Researcher: The target is a SnoaL-like domain protein from Rhodobacterales: MSFYEKYQRAWDEQDIGALLELYHPDYKRIFHATGKEQGFDELEDIMTRWLMGTQRNQRRCLYENSEIVVEHFIAEFQDNTTEAVLTVHLLKDGLLWRTETGATPLFTKA

The starting antibody, numbered sequentially along each chain, is: VH: QVQLQQSGAELVRPGTSVKISCKASGYTFKIVMMGWVKQRPGHGLEWIGDIRPRRGRTNYNEKFKGKATLTADTSSSTAYMQLSSLTSEDSAVYFCATSVGKKSYWGQGTTLTVSS VL: DIQMTQSSSSFSVSLGDRTTITCKASEDDDFVLAWFQQKPGNAPRLLISGAFKLQTGVPSRFSGSGSGKDYTLSITSLQTEDVATYYCQQYDNGIYTFGGGTKLEIK

Modelled complex:
Amino acid sequence: MSFYEKYQRAWDEQDIGALLELYHPDYKRIFHATGKEQGFDELEDIMTRWLMGTQRNQRRCLYENSEIVVEHFIAEFQDNTTEAVLTVHLLKDGLLWRTETGATPLFTKA
Amino acid sequence: QVQLQQSGAELVRPGTSVKISCKASGYTFKIVMMGWVKQRPGHGLEWIGDIRPRRGRTNYNEKFKGKATLTADTSSSTAYMQLSSLTSEDSAVYFCATSVGKKSYWGQGTTLTVSS
Amino acid sequence: DIQMTQSSSSFSVSLGDRTTITCKASEDDDFVLAWFQQKPGNAPRLLISGAFKLQTGVPSRFSGSGSGKDYTLSITSLQTEDVATYYCQQYDNGIYTFGGGTKLEIK
Repeated sequence: MSFYEKYQRAWDEQDIGALLELYHPDYKRIFHATGKEQGFDELEDIMTRWLMGTQRNQRRCLYENSEIVVEHFIAEFQDNTTEAVLTVHLLKDGLLWRTETGATPLFTKA
Repeated sequence: QVQLQQSGAELVRPGTSVKISCKASGYTFKIVMMGWVKQRPGHGLEWIGDIRPRRGRTNYNEKFKGKATLTADTSSSTAYMQLSSLTSEDSAVYFCATSVGKKSYWGQGTTLTVSS
Repeated sequence: DIQMTQSSSSFSVSLGDRTTITCKASEDDDFVLAWFQQKPGNAPRLLISGAFKLQTGVPSRFSGSGSGKDYTLSITSLQTEDVATYYCQQYDNGIYTFGGGTKLEIK
């Protein structure tokens, strides 16, 4: 099972613990639209918000190898807005180490 | 099958402490959050706090800081809540709860009666 | 502290009717909203997360909506098994807060 497949299975099963085990302790995420940075200590809250409040549709793995995973999906949020999300993950020691995320608001029907 | 089995009812005196257990089965205990909720008879629900068993990370409702202490034993798949300095206001039903696969699972509840 | 207000503590409803239950947050923070059902003598049951996401095994007559501070739970074609107390819940930054509950009773 590839890293992307384990990662998506954990999301599909809403298994936040399995998700947390995929992350390196030195993990950092950057949101391009805001420049906001989030580290390992924020992961449980971030994941809980996404699992409870967001639907991830049309998921695609655009590229993966032992060092990088690039994914895309359409996110539906609880206020009925949607975004196209492009995410680049860098791996270290087989774990998610760095994530950079860009999101484009969608103004048409989902 | 996911199951949460709580320890039995407790009748205790004011000023003492009690430790309520919640034994889990049917899922990976050490990596899934376990929450604790208080409900007095005829009253609503109050979130006490939760624990992530693997690293013992806890979050508490400010109201229950100093009152409740949450711990977990991953080898026995059991979460614990200790309530200290008991008063009659602590008399309630206490639930443990978790969420797995878009479904919540709750223990049967533990009735605590604090009697002078 | 954040408060979740359910303005009605109880409703009397008729079978087959459409019923709505409201919940208002004290602050318009970036939080996630859930709805729970509790029948007497039972533990609560999660119905809806993220204001709209129906949970496994919950009948499709239940739905949720809302944004900002104002959220609703709707039950269409009310059934006898839907007589219960309903709680909203806010999740924000590791903290969960329940509303006071709304009890549905049969007319």

Modeller: None of these binders has been made or tested, so all structures and binding effects are predictions.

Researcher: Judge the light L33P variant: does predicted binding drop?

Modeller: Yes, it drops sharply. In CDR-L1, light L33 hydrogen-bonds through its backbone to Q78, in a target loop. Proline lacks an amide hydrogen and restricts the backbone, so it may break that bond or distort the CDR. The variant has no reliable pose, leaving the cause uncertain. Leucine stays.

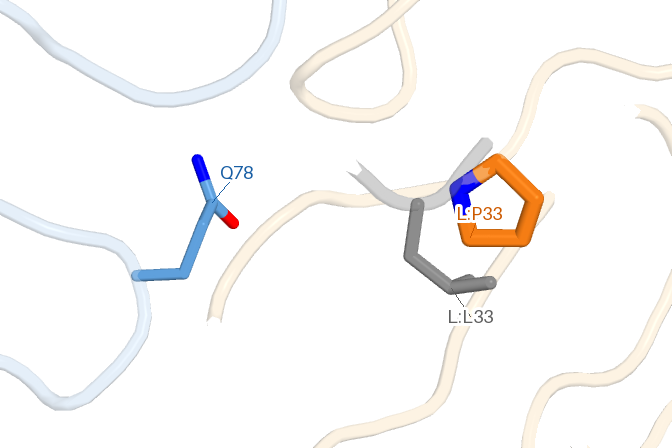
Light L33P near target Q78, with the old side chain gray, the new one orange and the target blue. In every panel, a dashed line is a polar contact in that particular model; the description keeps to bonds found in a majority of the models.

Researcher: Does heavy T28I make the binder stick better?

Modeller: No, predicted binding stays roughly where it was. Neither residue holds a contact with the target from this CDR-H1 position, so the extra hydrophobic surface seems to have no partner. Heavy R52 stops packing against target E44, at no evident cost. The parent sequence stands.

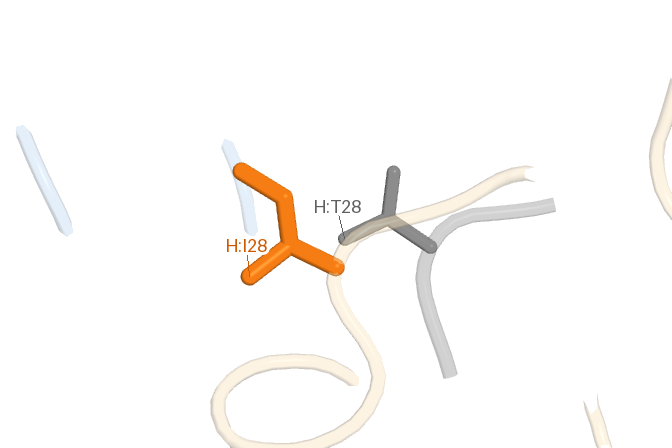
Heavy T28I, with no target residue close enough to draw.

Researcher: Suppose heavy K102N were present. Would this be a poorer binder?

Modeller: No, it is expected to be about as good as before. The CDR-H3 lysine rests against target Q14, whereas asparagine hydrogen-bonds to it. That looks like an even trade, and lysine stays.

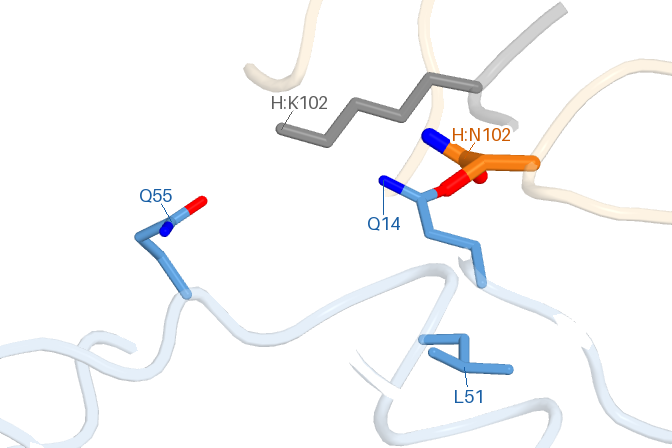
Heavy K102N with target Q14, L51 and Q55.

Researcher: Any binding benefit from heavy R57N?

Modeller: No predicted benefit, no harm. In CDR-H2, the arginine forms a salt bridge with target E44 and a hydrogen bond to the backbone of target D41. The shorter, neutral asparagine only grazes E44. Heavy I31 shifts from target G17 and E21 to D15, and heavy G101 loses its backbone bond to target E13. A new salt bridge from heavy R55 to target E21 may compensate. The mutation is not kept.

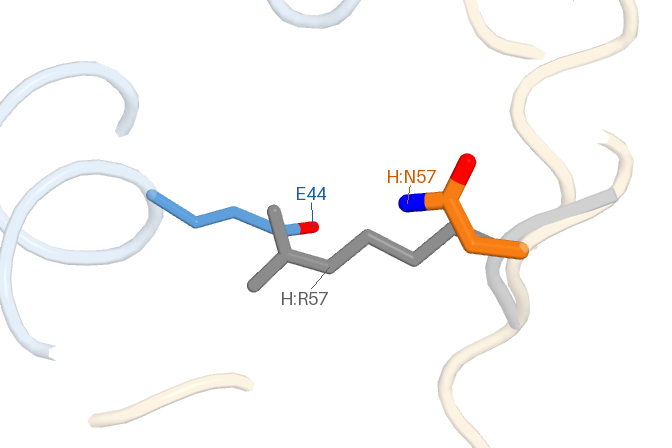
Heavy R57N near target E44, with the old binder overlaid on the new pose.

Researcher: Take light D92E. Does binding fall?

Modeller: No, it holds steady in the prediction. The CDR-L3 aspartate pairs with target R49. Glutamate has the same charge but is longer, and it loses the bridge and only brushes target D45. New hydrogen bonds from light K53 to target Q14 and from the light G94 backbone to D45 may offset that. Aspartate remains.

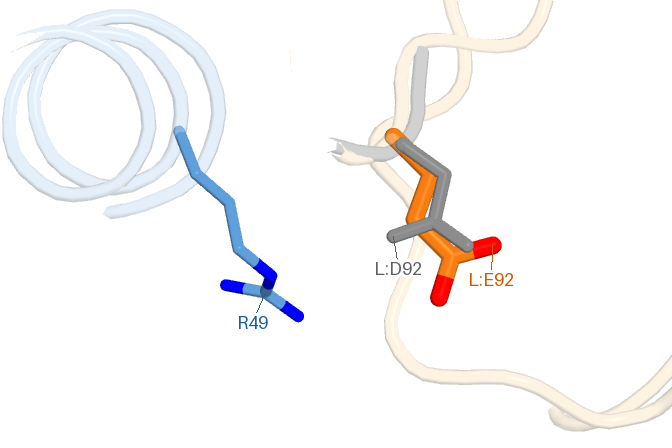
Light D92E beside target R49.

Researcher: Does heavy K103Q tighten binding?

Modeller: No, modelled binding is much the same. Neither side chain engages the target from this part of CDR-H3, which probably explains why removing the charge matters little. The parent sequence is unchanged.

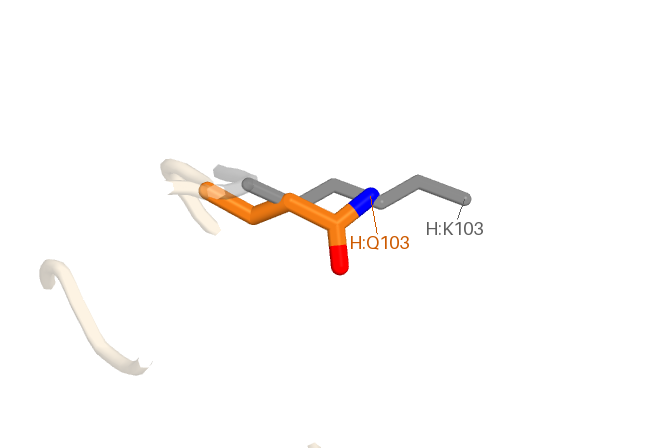
Heavy K103Q, with no target residue within drawing range.

Researcher: If the binder carried light D92R, would it be poorer?

Modeller: No, it is predicted to do about as well. Reversing the charge removes the salt bridge to target R49, and light D30 loses its backbone hydrogen bond to that residue. The new arginine finds no lasting partner. Since both replacements give up the bridge without penalty, it appears dispensable. Neither is adopted.

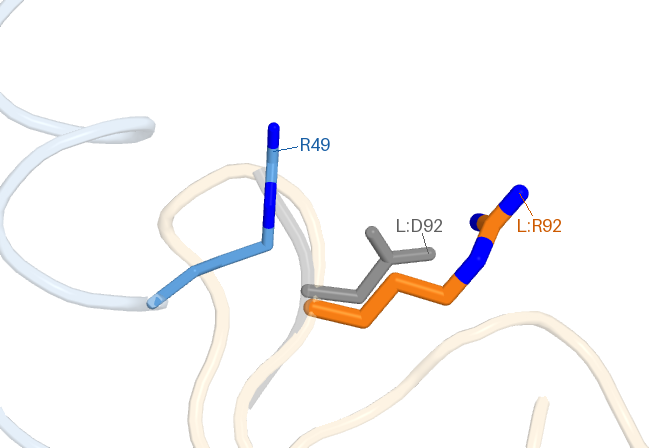
Light D92R beside target R49.

Researcher: Any gain from light I95V?

Modeller: Neither gain nor harm is predicted. This trims one carbon from a CDR-L3 side chain that has no stable target contact in either form. Heavy R57 gains packing against target D41, and heavy K102 a backbone bond with target E13, but these bring no clear advantage. Isoleucine stays.

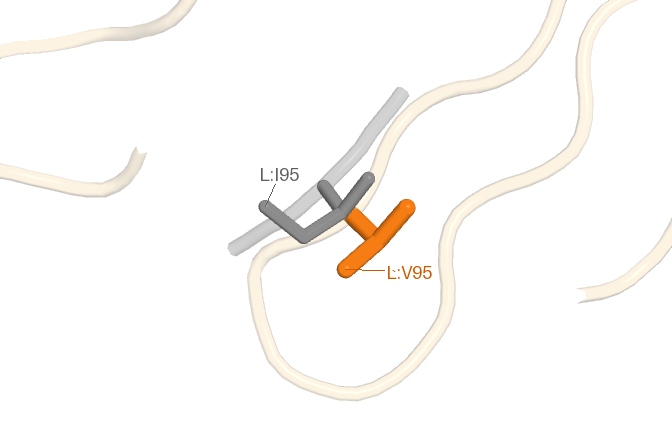
Light I95V, with no target residue near enough to show.

Researcher: Assess light K53S: does binding drop?

Modeller: Yes, it is predicted to drop. The CDR-L2 lysine hydrogen-bonds to the backbones of target L51 and T54 and lies against T54. Serine, probably too short to cover this surface, just skims target Q55. Heavy I31 also trades target E21 for D15, and heavy K102 leaves target Q14. The parent sequence keeps lysine.

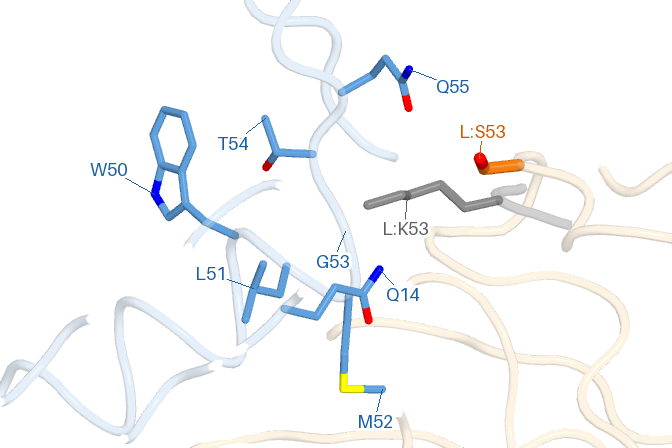
Light K53S with target Q14 and the stretch from W50 to Q55.

Researcher: Would heavy R55T improve the hold on the target?

Modeller: No, computed binding hardly moves. This CDR-H2 arginine makes only glancing contact with target F40, and threonine makes none that lasts. There seems to be little to lose in this pose. Arginine stays.

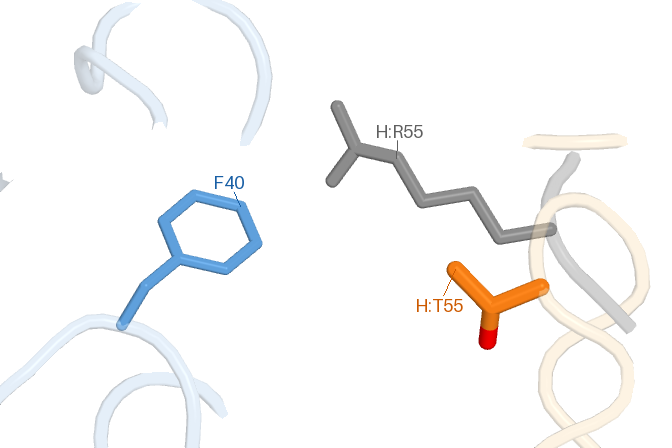
Heavy R55T near target F40.

Researcher: Suppose the mutation is heavy R52Q. A poorer binder?

Modeller: No, about as good, by prediction. The CDR-H2 arginine packs against target E44 and forms a salt bridge with it, while glutamine merely brushes target G17. Heavy I31 moves from target G17 and E21 to D15, and the bond between heavy G101 and target E13 goes. The charge here seems unnecessary, perhaps because heavy R57 also pairs with E44. Glutamine is not carried forward.

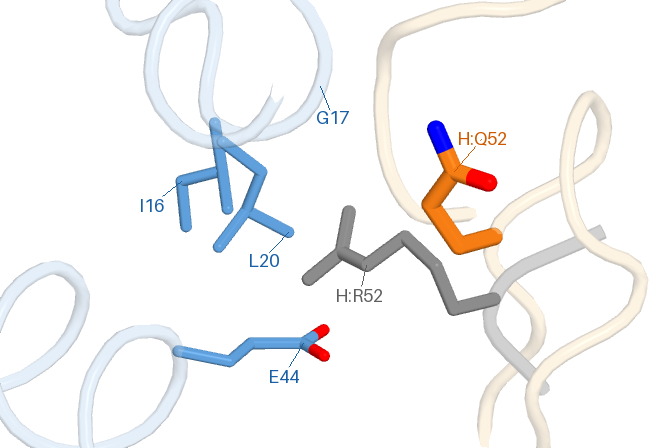
Heavy R52Q among target I16, G17, L20 and E44.

Researcher: Any benefit from light Y96L?

Modeller: None. It is a predicted liability. The CDR-L3 tyrosine lightly touches T48 and M52 on a target helix. Leucine loses those contacts, and heavy G101 loses its backbone bond to target E13. Such faint contacts hardly explain the decline. The ring may also support neighbouring loops where the heavy and light chains meet. Tyrosine is retained.

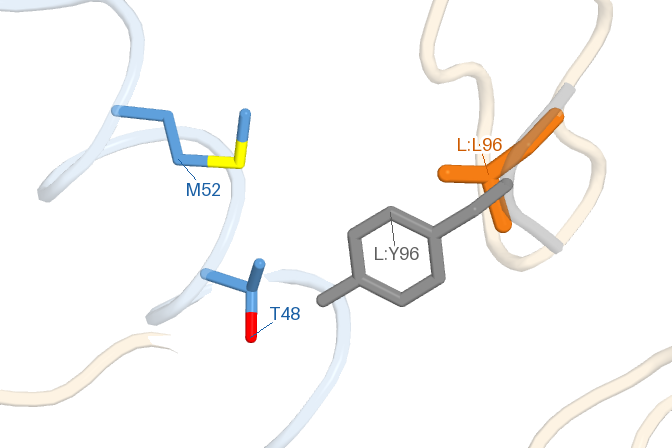
Light Y96L with target T48 and M52.

Researcher: Judge heavy F29K: does binding decline?

Modeller: No, predicted binding climbs. Neither residue at this CDR-H1 position holds on to the target. Elsewhere, heavy R55 gains packing against target L20, while heavy I31 leaves target G17 and E21 and heavy G101 loses its bond to target E13. Phenylalanine here usually tucks into the antibody, so replacing it may reshape the loop, though the contacts do not settle why that helps. Heavy F29K enters the parent sequence.

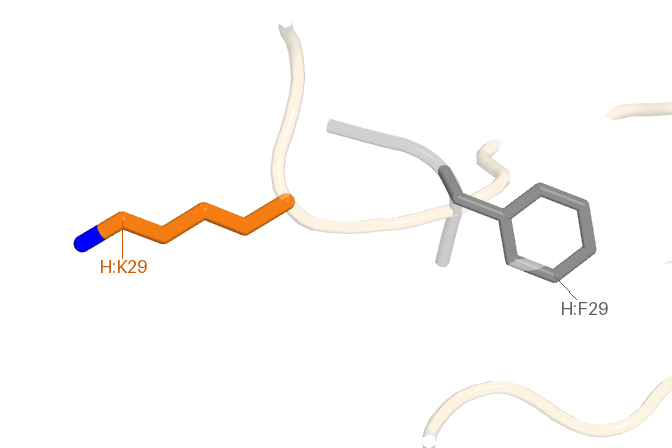
Heavy F29K, with the old binder overlaid on the new pose and no target residue close enough to draw.

Researcher: Does light K53I make that parent sequence stick better?

Modeller: Yes, it improves modelled binding. In this background the lysine only grazes target Q55. Isoleucine packs against target G53, T54 and Q55, where a helix leads through a loop into a strand. Given the earlier serine result, the site seems to reward enough bulk to cover it, with no need for a charge. Light K53I is carried forward.

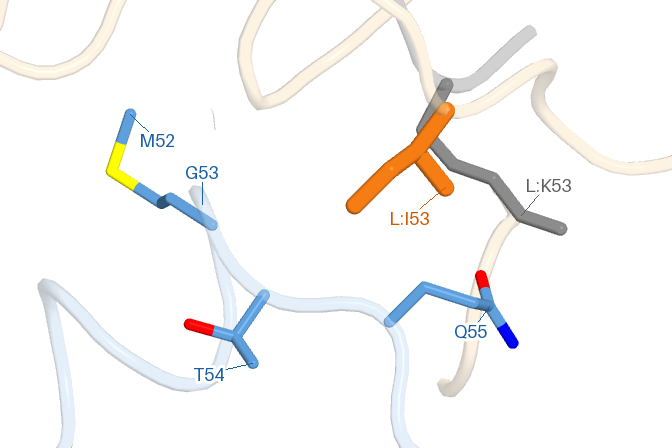
Light K53I against target M52, G53, T54 and Q55.

Researcher: With heavy P53L present, would the binder be poorer?

Modeller: Yes, a poorer one is predicted. Neither residue has a stable target contact, but proline may hold CDR-H2 in shape. With leucine, heavy R55 leaves target L20, and light I53 and Y71 lose packing against target Q55 and Q78 respectively. New contacts from heavy V32 to target I16, light D30 to target R49 and light S67 to target D79 apparently fail to compensate. Proline stays.

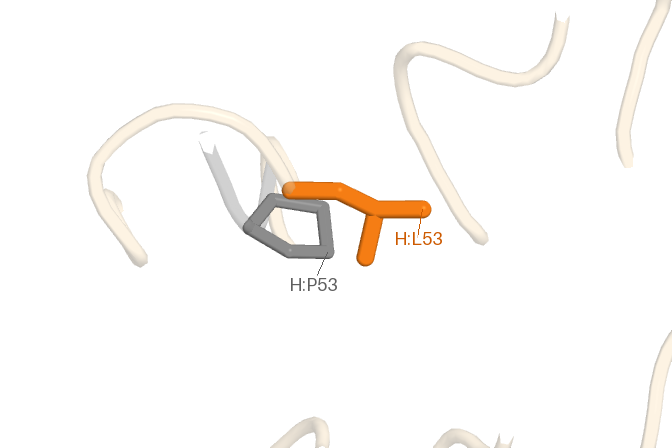
Heavy P53L, with the old binder superimposed on the new pose and no target residue in drawing range.

Researcher: Any binding benefit from heavy R52M?

Modeller: Yes, a predicted benefit. The arginine now packs against target I16 and E44 and forms a salt bridge with E44. Methionine gives up the bridge but keeps both packing contacts, and heavy G101 regains its backbone bond to target E13. A flexible, nonpolar chain may suit I16 while avoiding the cost of burying a charge. Glutamine, in the earlier background, also shed the charge but lacked this packing and brought no gain. Heavy R52M joins the parent sequence.

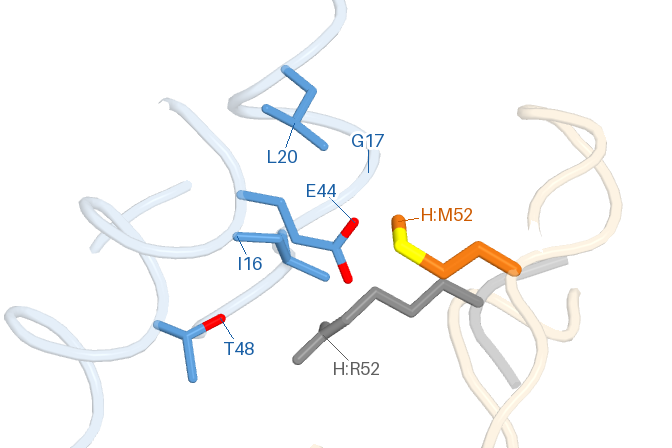
Heavy R52M among target I16, G17, L20, E44 and T48.

Researcher: Consider heavy R55F: does binding drop?

Modeller: Yes, it drops in the prediction. The arginine now lies against target L20 and F40. Phenylalanine keeps L20 but swaps F40 for E21, putting a nonpolar ring beside an acid, plausibly a poorer match. Light Y91 also loses its packing against target M52, despite new contacts from heavy V32 to target G17 and from heavy K102 and light S49 to target Q14. Threonine was tolerated when this position contributed little, so its role may depend on the pose. Arginine is kept.

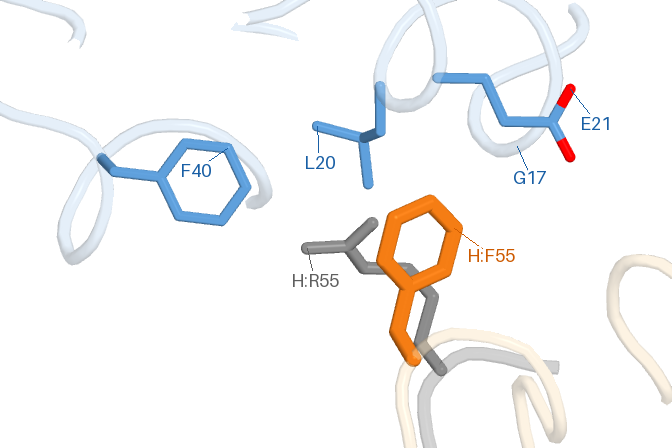
Heavy R55F with target G17, L20, E21 and F40.

Researcher: Which design is best overall?

Modeller: Heavy F29K+R52M with light K53I, which has a confidently modelled interface and is predicted to bind far better than the start: VH: QVQLQQSGAELVRPGTSVKISCKASGYTKKIVMMGWVKQRPGHGLEWIGDIMPRRGRTNYNEKFKGKATLTADTSSSTAYMQLSSLTSEDSAVYFCATSVGKKSYWGQGTTLTVSS VL: DIQMTQSSSSFSVSLGDRTTITCKASEDDDFVLAWFQQKPGNAPRLLISGAFILQTGVPSRFSGSGSGKDYTLSITSLQTEDVATYYCQQYDNGIYTFGGGTKLEIK

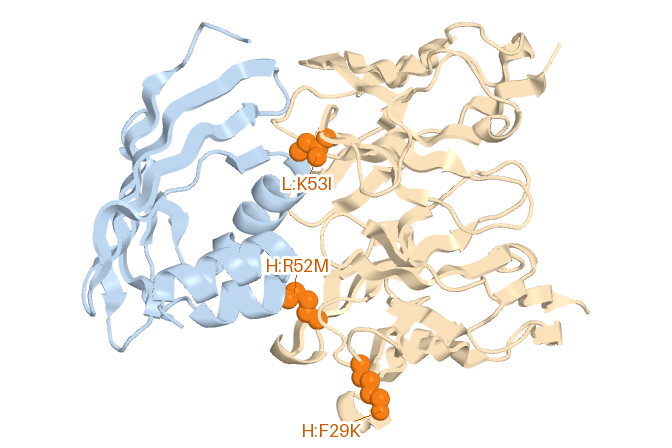
The final complex, with the target pale blue, the binder pale orange and the mutated side chains as orange spheres.

Researcher: What does this target want from a binder?

Modeller: The predictions favor a light chain that grips the target's D45 to Q55 stretch and its Q78. Light F31 and L33 bond to Q78 through their backbones, while light Y71 and F52 pack against it. Light V32, S49, Y91 and Y96 surround target M52, and light G50 bonds to its backbone. Light position 53 does best with a substantial nonpolar side chain covering target G53 to Q55.

On the heavy chain, they favor methionine at 52 against target I16 and E44, arginine at 55 across target L20 and F40, and lysine at 29, probably acting indirectly. Heavy R54 and R57 meet the acidic E21 and E44, although the salt bridges from heavy R57 and light D92 each appear expendable.

The predictions argue against proline at light 33, serine at light 53, leucine at light 96 or heavy 53, and phenylalanine at heavy 55. Overall, they favor close packing and preserved loop shape over any single charge pair.